A nanobody against a DUF4325 domain-containing protein

The target was a DUF4325 domain-containing protein, with this sequence: MQDLKIKEIVGDKCTGYNEGKRLFTILDSFLSKGISANVDMDGVVFASSSFFNAAFGELVLKYDIPFLRERLKFDKLSNKDKFLLSKSISLAKKVKEESTSDFSKATPASI

The starting nanobody, numbered sequentially along its chain, was: DVQLQESGGGLVQAGGSLRLSCAASGSVDNLIAMGWWRQAPGKEREFVARIARGGSTKLADSVKGRFTISIDSAENTLALQMNRLKPEDTAVYYCFALTDGRYWGQGTQVTVSS

A model of the two together, with the target as the first chain:
């Protein structure tokens, strides 16, 4: 388990895509090897939807959800951070399910 | 708010090729992915392809080996190269973008004649 202190990686303000991409790259390097990571947001005073989308939305598109749930942990998230993270995951999960399911087979009410 | 403009649709004979483009403008700083869905007359909209902002791709099984998706992140322009087209590829092709929500273009008609 790698403990990632986000403040040390991207600073106390996670304002945009570049900060999120930097974190994604680090997480992807561990997850691609099956190594678990803990995302510690202690000391981070601001995080944007762009940051969460770039860091975690793309992970959801790349990795299986059970795989991520087992290997990706979070600590010291504010309530706002939890909301934004949850929204990023939910949006990406919905798109992934629509694009990984065979709509011709997985459309039970397709009339 | 994201604006999507498709182009490159048209009429082509079976076995031919087309290249679709989709230009994204507006608030794209939080972009997660872009892609294409299509809808044939009387059918439900179906997934064709998506590409994550970081470059990973997914294509529907019906188009694998024939279609290629790419994104020019500098221009925020999505492309779909469609080769070896078949009549069953006839549809309106919709660009989509995923940011803080899902956004759709107006669609571009692709017609493949036998």
């Amino acid at each position: 388990m790698q403990d990632l202190k986000i403040k040390e990686i991207v600073g106390d303000k996670c304002t945009g895509y570049n900060e999120g991409k930097r974190l994604f790259t680090i997480l992807d390097s561990f997850l691609s090897k099956g190594i678990s990571a803990n995302v510690d947001m202690d000391g981070v005073v601001f995080a944007s939807s762009s940051f969460f989308n770039a860091a975690f939305g793309e992970l959801v598109l790349k990795y299986d959800i059970p795989f991520l749930r087992e290997r990706l942990k979070f600590d010291k998230l504010s309530n706002k951070d939890k909301f934004l993270l949850s929204k990023s995951i939910s949006l990406a999960k919905k798109v992934k399910e629509e694009s990984t399911s065979d709509f011709s087979k997985a459309t039970p009410a397709s009339i | 708010d994201v604006q999507l403009q498709e182009s490159g649709g048209g009429l082509v004979q079976a076995g031919g090729s087309l290249r679709l483009s989709c230009a994204a403008s507006g608030s794209v700083d939080n972009l997660i992915a872009m892609g294409w869905w299509r809808q044939a007359p009387g059918k439900e909209r179906e997934f064709v392809a998506r590409i994550a902002r970081g470059g990973s791709t997914k294509l529907a099984d019906s188009v694998k080996g024939r279609f290629t998706i790419s994104i020019d992140s500098a221009e925020n322009t999505l492309a779909l190269q469609m080769n070896r087209l078949k009549p069953e590829d006839t549809a309106v092709y919709y660009c989509f973008a995923l940011t803080d929500g899902r956004y759709w273009g107006q669609g571009t008609q692709v017609t493949v004649s036998s």

All structures and binding effects here came from computation rather than measurement.

Trial 1 was R50Y+D100H, and its predicted effect was to reduce binding greatly relative to the starting design. The binder's Arg50, in CDR2, had hydrogen-bonded to the target's Ser99, while Asp100 in CDR3 only grazed the target's Lys87 and Leu91. The variant could not be placed reliably on the target, and either replacement could have been responsible.

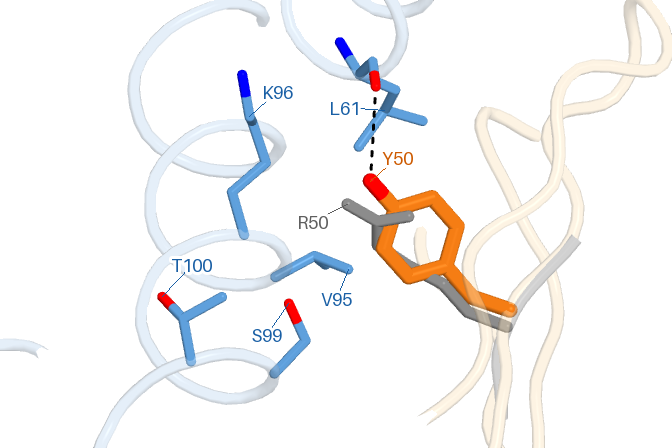
R50Y, with the old side chain in gray, the new one in orange and target residues, including Leu61, Val95 and Ser99, in blue. Each close-up shows one of several predicted models, with close polar atoms joined by dashes; only those that persist from model to model count as bonds in the text.

In trial 2, the F96L+G101Y mutant was expected to bind less avidly than the starting design. Both positions lay in CDR3, where Phe96 had rested against the target's Val95 and Gly101 had brushed its Leu91. A smaller hydrophobic side chain at 96 or new bulk at 101 might have spoiled the fit, but the modelled complex was too uncertain to say.

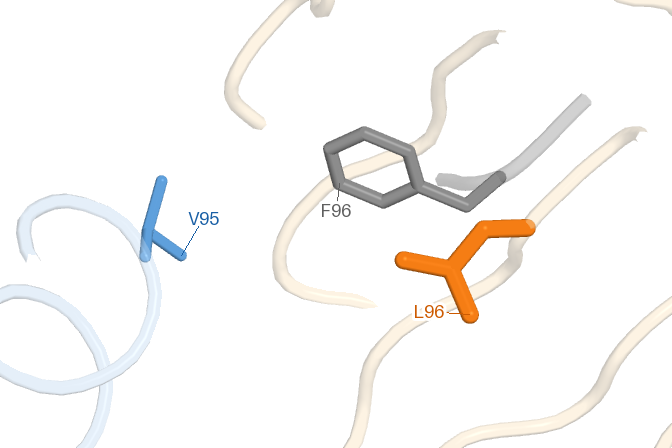
F96L beside the target's Val95.

Trial 3 evaluated G55I+T99P, which hurt predicted binding badly. The binder's Gly55, in CDR2, had no consistent target contact, and its Thr99, in CDR3, only skimmed the target's Asn53 and Leu91. No dependable binding position emerged. Removing a glycine and adding a proline both restrict the backbone, so altered loop shape was a possible cause.

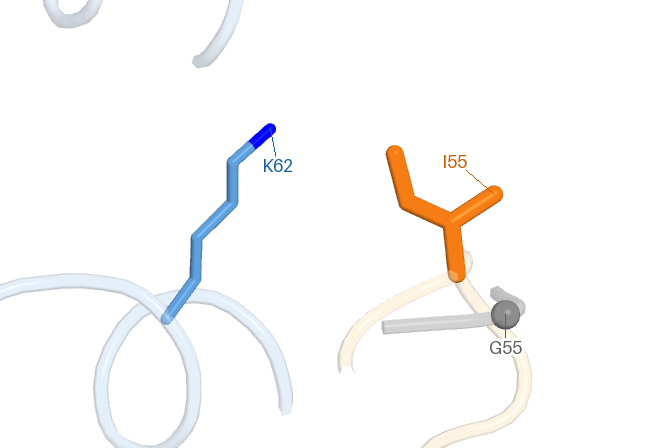
G55I near the target's Lys62, with the variant laid onto the earlier design's pose.

The D29S variant of trial 4 was predicted to be a weaker binder than the starting design. Asp29, in CDR1, had made only glancing contact with the target's Ser50, yet with serine the binder's placement became uncertain. So faint a contact did not explain the loss.

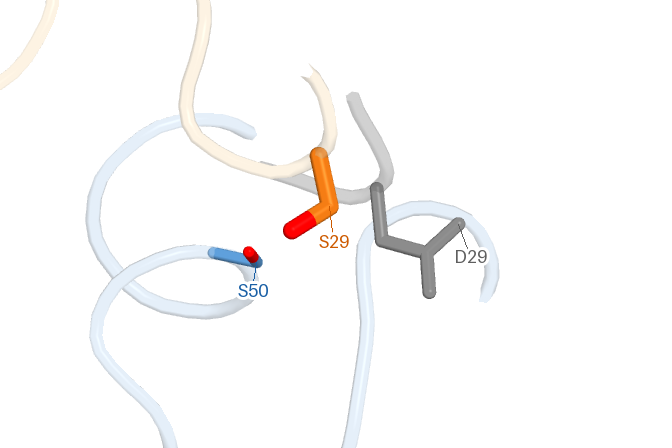
D29S beside the target's Ser50.

For R50Q+D100E, in trial 5, predicted affinity fell steeply. Glutamine removed the positive charge and some of the reach of the arginine that had bonded to the target's Ser99, while glutamate lengthened the acidic side chain near its Lys87. The complex could not be modelled with confidence.

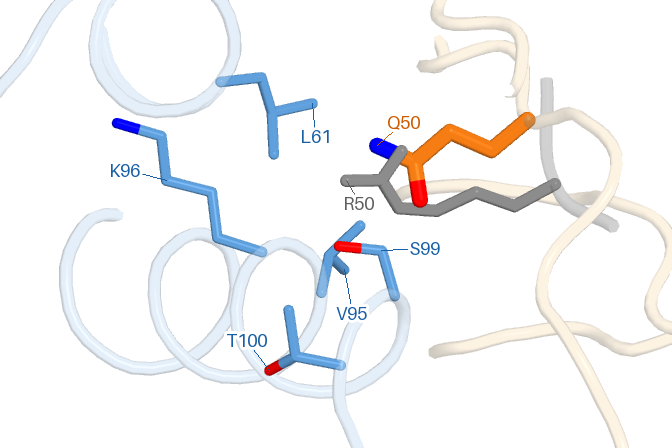
R50Q among the target's Leu61, Val95, Lys96, Ser99 and Thr100.

Trial 6 made D100E alone, and binding was expected to be far weaker than the starting design's. One extra methylene left the binder without a reliable placement, a result that Asp100's light contacts with the target's Lys87 and Leu91 did not explain. This replacement could have accounted for trial 5 without any contribution from R50Q.

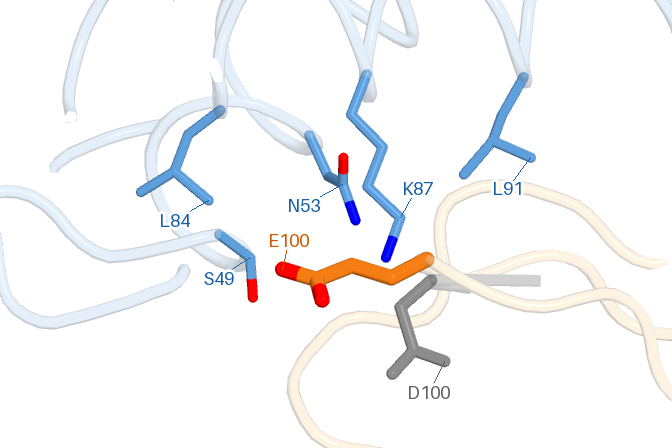
D100E near the target's Asn53, Lys87 and Leu91, with the variant laid onto the earlier design's pose.

Trial 7 was K58H, and its computed effect was to improve binding. In CDR2, Lys58 had grazed the target's Ser99 and Thr100, and histidine grazed only Ser99. Elsewhere, the binder's Ser56 gained a hydrogen bond to the target's Glu58, while its Arg102 lost contact with the target's Val95. Any benefit therefore seemed indirect. The K58H variant became the best design so far.

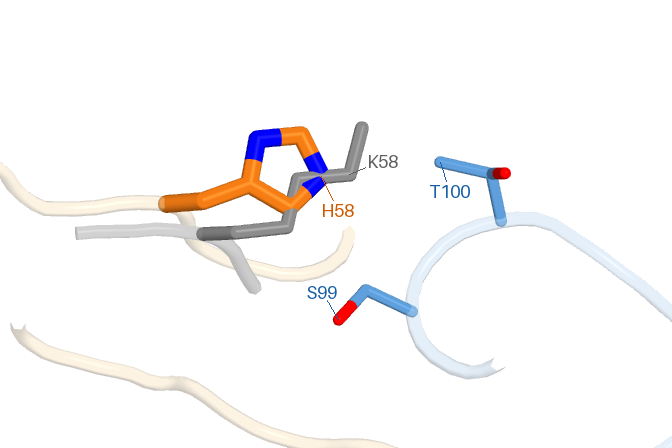
K58H beside the target's Ser99 and Thr100.

In trial 8, the F96Y mutant was expected to bind less avidly than the best design so far. Tyrosine lay against the target's Val95 just as phenylalanine had, so the contacts showed no clear cause. The added hydroxyl may have been poorly suited to this nonpolar spot, and Phe96 stayed.

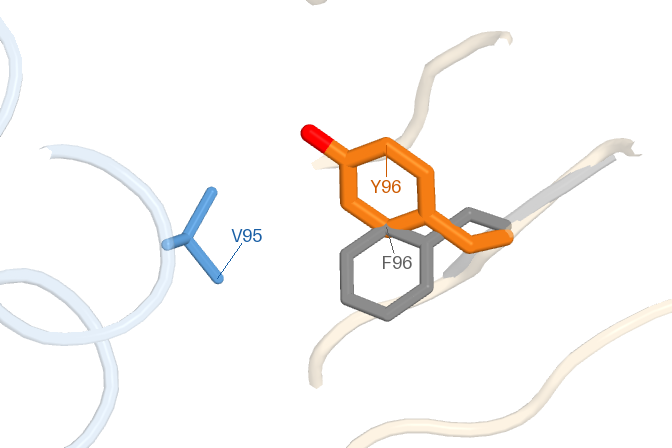
F96Y beside the target's Val95.

Trial 9 evaluated I32L, which helped predicted binding. In CDR1, Ile32 had touched the target's Asn53, Gly57 and Leu91. Leucine kept the first two and traded Leu91 for Glu58, Leu61 and Ala92. Branching farther from the backbone probably let it fit this helical surface better. The binder's Thr99 also gained a backbone hydrogen bond to the target's Asn53, although its Ser56 lost the bond to the target's Glu58. I32L was carried forward with K58H.

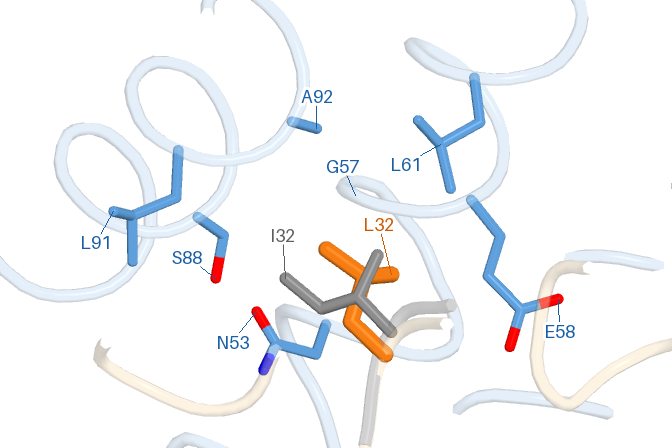
I32L among target residues including Asn53, Gly57, Glu58, Leu61 and Ala92.

The D29I+R50K variant of trial 10 was predicted to be a much weaker binder than the best design so far. By then, the binder's Asp29 made a backbone hydrogen bond to the target's Ser50, and its Arg50 lay along the target's Leu61 and Lys96 while bonding to Ser99. The variant had no trustworthy placement. Lysine kept the charge but lacked arginine's broad hydrogen-bonding tip, though the isoleucine could equally have been at fault.

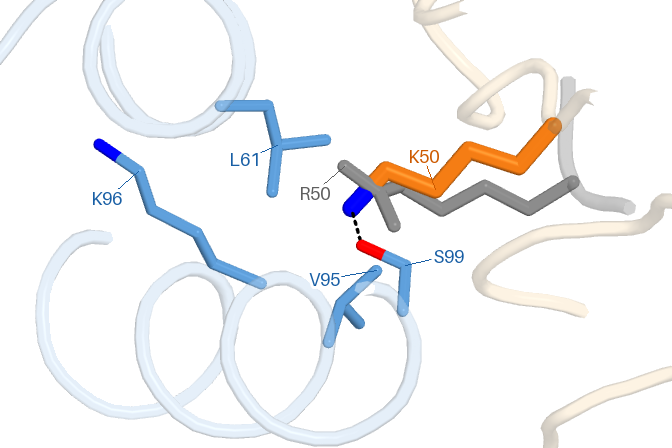
R50K among the target's Leu61, Val95, Lys96 and Ser99.

For D29K+D100F, in trial 11, predicted affinity fell relative to the best design so far. Lys29 preserved the backbone bond to the target's Ser50, and Phe100 pressed against the target's Ser49, Asn53, Leu84, Lys87 and Ser88, well beyond aspartate's light touch. The wider contact did not explain the decline. Losing two negative charges and adding a positive one may have mattered beside the target's lysine-rich helix.

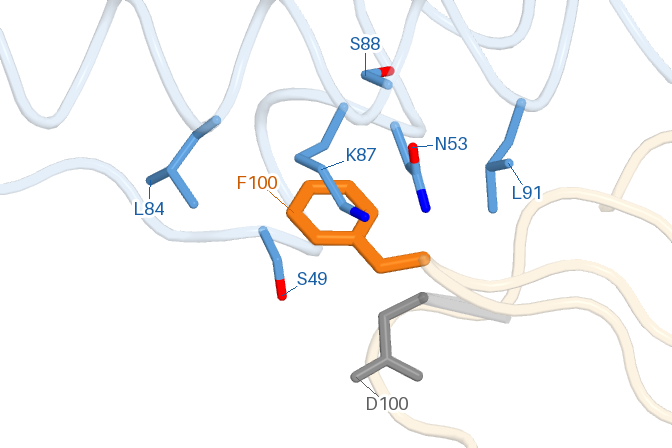
D100F among target residues including Ser49, Asn53, Leu84, Lys87 and Ser88.

Trial 12 made T99D, and binding was expected to be far weaker than that of the best design so far. The binder's Thr99 had made a backbone hydrogen bond to the target's Asn53, but with aspartate the whole arrangement became doubtful. Aspartate could in principle make the same backbone bond, so its charge or an effect on CDR3 shape was a plausible cause.

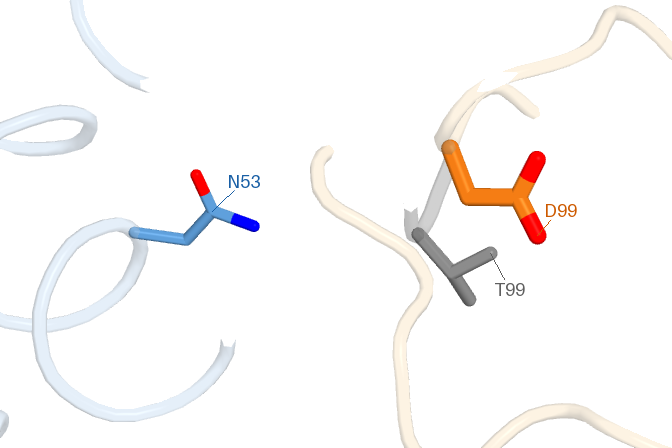
T99D beside the target's Asn53.

Trial 13 was N30S+R53G, and its predicted effect was to reduce binding sharply. Asn30, in CDR1, had nestled against the target's Ser49 and Ser50, hydrogen-bonding to Ser49 and making backbone bonds to Ser50 and Asn53. The binder's Arg53, in CDR2, had leaned on the target's Tyr17. Shortening both side chains left no credible complex, and their effects could not be separated.

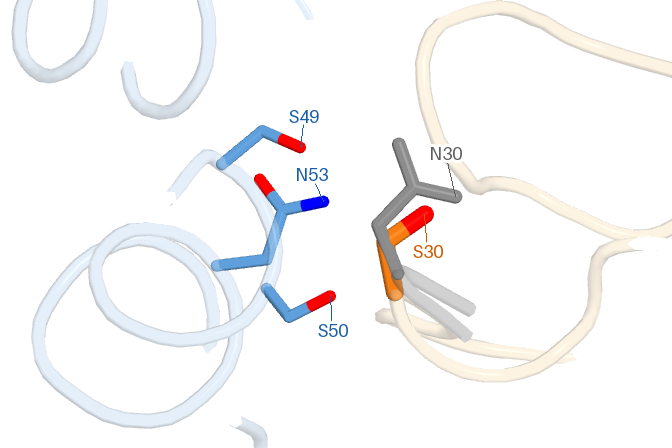
N30S near the target's Ser49, Ser50 and Asn53.

In trial 14, the R102F mutant was expected to bind about as well as the best design so far. Arg102, in CDR3, had formed a salt bridge with the target's Glu98 while lying against the like-charged Lys94. Phenylalanine gave up both charge interactions and touched the target's Leu91, Lys94, Val95 and Phe103.

The binder also shifted. Its Phe47 and Arg50 let go of the target's Ser99 and met Glu98 and Val95, respectively, and its Trp104 reached the target's Phe103. The gains and losses apparently balanced, and the replacement was not kept.

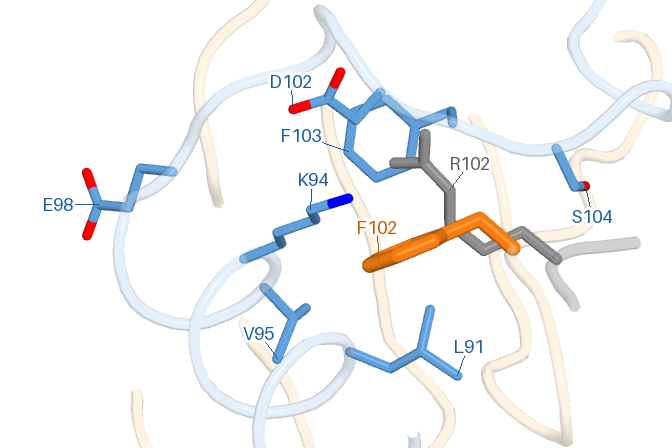
R102F among target residues including Leu91, Lys94, Val95, Glu98 and Phe103.

Trial 15 evaluated G54N+D100I, which severely hurt predicted binding. Gly54, in CDR2, had made a backbone hydrogen bond to the target's Glu58, and a side chain there may have crowded that approach. However, the variant's position was uncertain, and it also replaced the binder's Asp100, which had already proved sensitive.

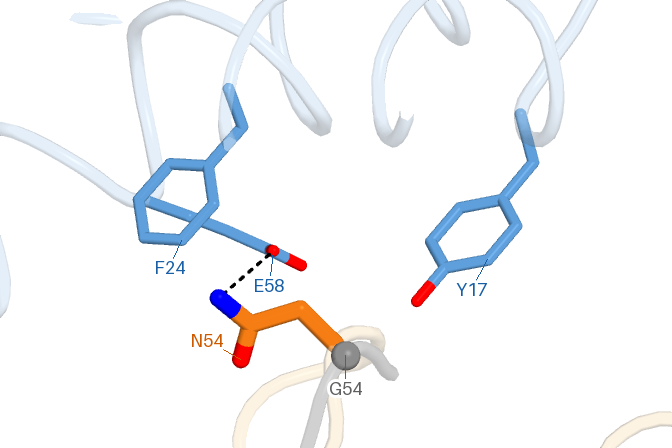
G54N near the target's Tyr17, Phe24 and Glu58.

The S56Y+R102K variant of trial 16 was predicted to be a stronger binder than the best design so far. In CDR2, Ser56 had hardly reached the target's Lys62, whereas tyrosine lay against both Leu61 and Lys62, whose hydrocarbon portions could suit an aromatic ring. The binder's Lys102 kept the salt bridge to the target's Glu98 and stayed near Lys94, but now rested on Val95. Either replacement could have supplied the gain, and both were carried forward.

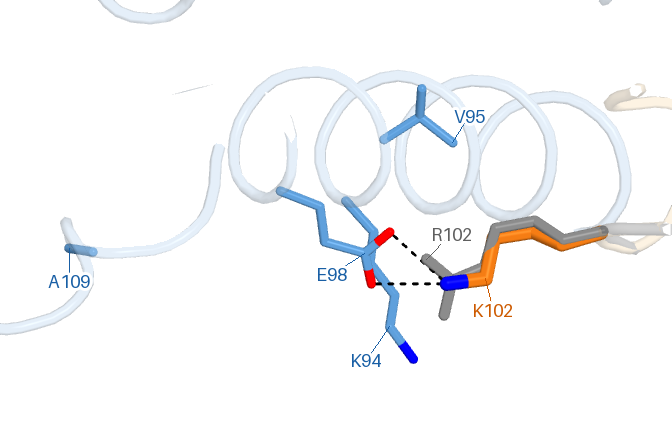
R102K near the target's Lys94, Val95 and Glu98.

For Y56R, in trial 17, predicted affinity fell relative to the best design so far. Arginine still touched the target's Lys62 but brought a like charge close to it and no longer reached Leu61. The binder's Arg50 lost its contact with Leu61 too. Repulsion and reduced hydrophobic contact were likely causes, and Tyr56 stayed.

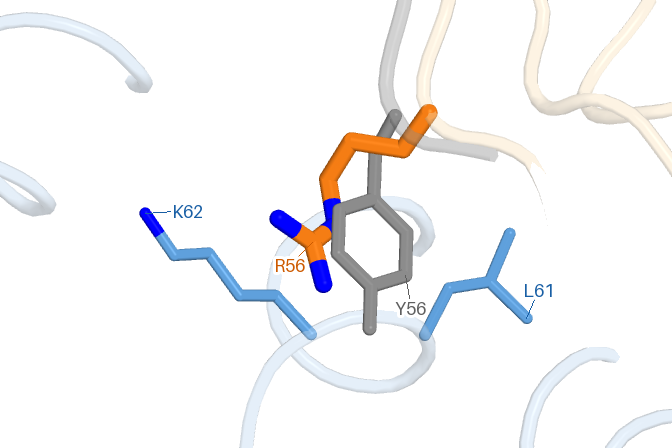
Y56R beside the target's Leu61 and Lys62.

Trial 18 made R50V, and binding was expected to be weaker than that of the best design so far. Valine touched the target's Phe103 but gave up arginine's contact with Leu61 and hydrogen bond to Ser99. The binder's Asn30 also lost its backbone bond to the target's Ser50, and its Lys102 came away from the target's Val95. This suggested that the long, polar arginine helped seat the binder as a whole.

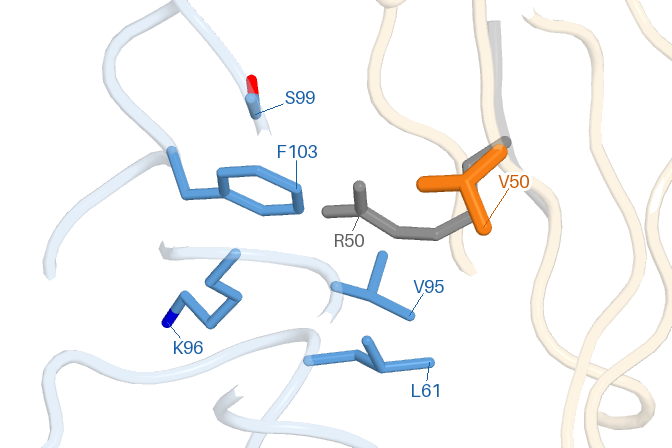
R50V among target residues including Leu61, Ser99 and Phe103.

Trial 19 was R53Y, and its computed effect was to reduce binding greatly. The binder's Arg53 had rested against the target's Tyr17, and with tyrosine no convincing complex formed. Arginine's charge may have suited that aromatic ring and the target's nearby Glu58, an idea also consistent with the loss in trial 13.

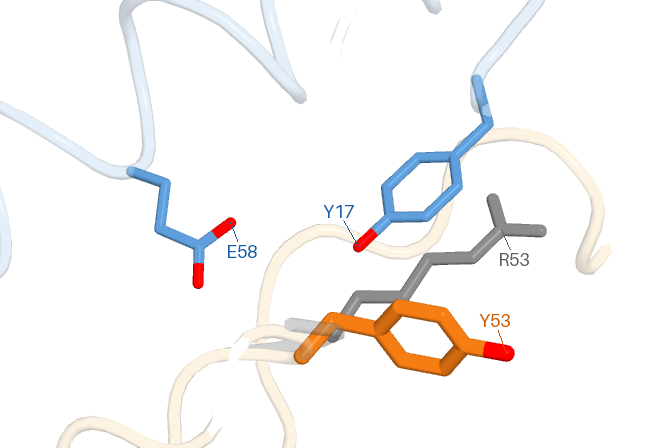
R53Y near the target's Tyr17 and Glu58.

The best design overall came from trial 16 and carried I32L+S56Y+K58H+R102K. It was predicted to bind far better than the starting nanobody, with a confidently modelled interface.

Its sequence was: DVQLQESGGGLVQAGGSLRLSCAASGSVDNLLAMGWWRQAPGKEREFVARIARGGYTHLADSVKGRFTISIDSAENTLALQMNRLKPEDTAVYYCFALTDGKYWGQGTQVTVSS

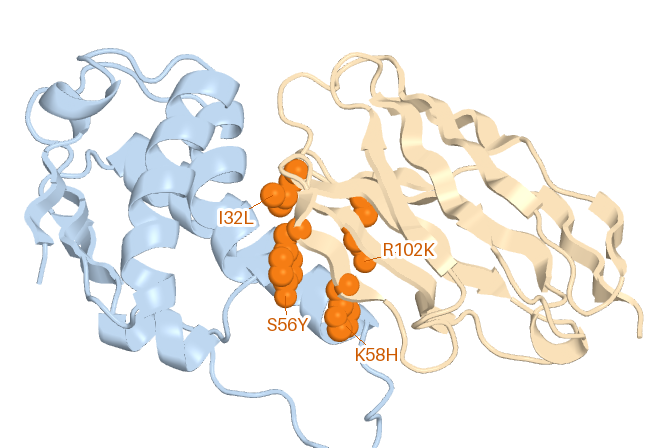
The final complex, with the target in pale blue, the binder in pale orange and the side chains that differ from the start as orange spheres.

The predictions favored a binder that combined hydrophobic contact with well-placed hydrogen bonds across the target's helices. Leucine at binder position 32 fitted among the target's Asn53, Gly57, Leu61 and Ala92, and tyrosine at 56 covered Leu61 and Lys62. The binder's Phe96 and Leu98 met the target's Val95, while framework residues Trp37 and Phe47 met its Glu98 and Ser99. On the polar side, the binder's Asp29, Asn30 and Thr99 bonded to the patch formed by the target's Ser49, Ser50 and Asn53, and its Gly54 bonded to the target's Glu58.

Arginine was favored at binder positions 50 and 53, facing the target's Ser99 and Tyr17, and histidine was preferred to lysine at 58. Position 102 was more forgiving: lysine paired with the target's Glu98 in the final design, but phenylalanine had roughly matched arginine without a salt bridge.

The predictions argued against a positive charge at binder position 56, a short hydrophobic side chain at 50, an added hydroxyl at 96 and aspartate at 99. They also favored leaving Asp29 and Asp100 alone, since every variant that replaced either fared worse, however modest their contacts looked.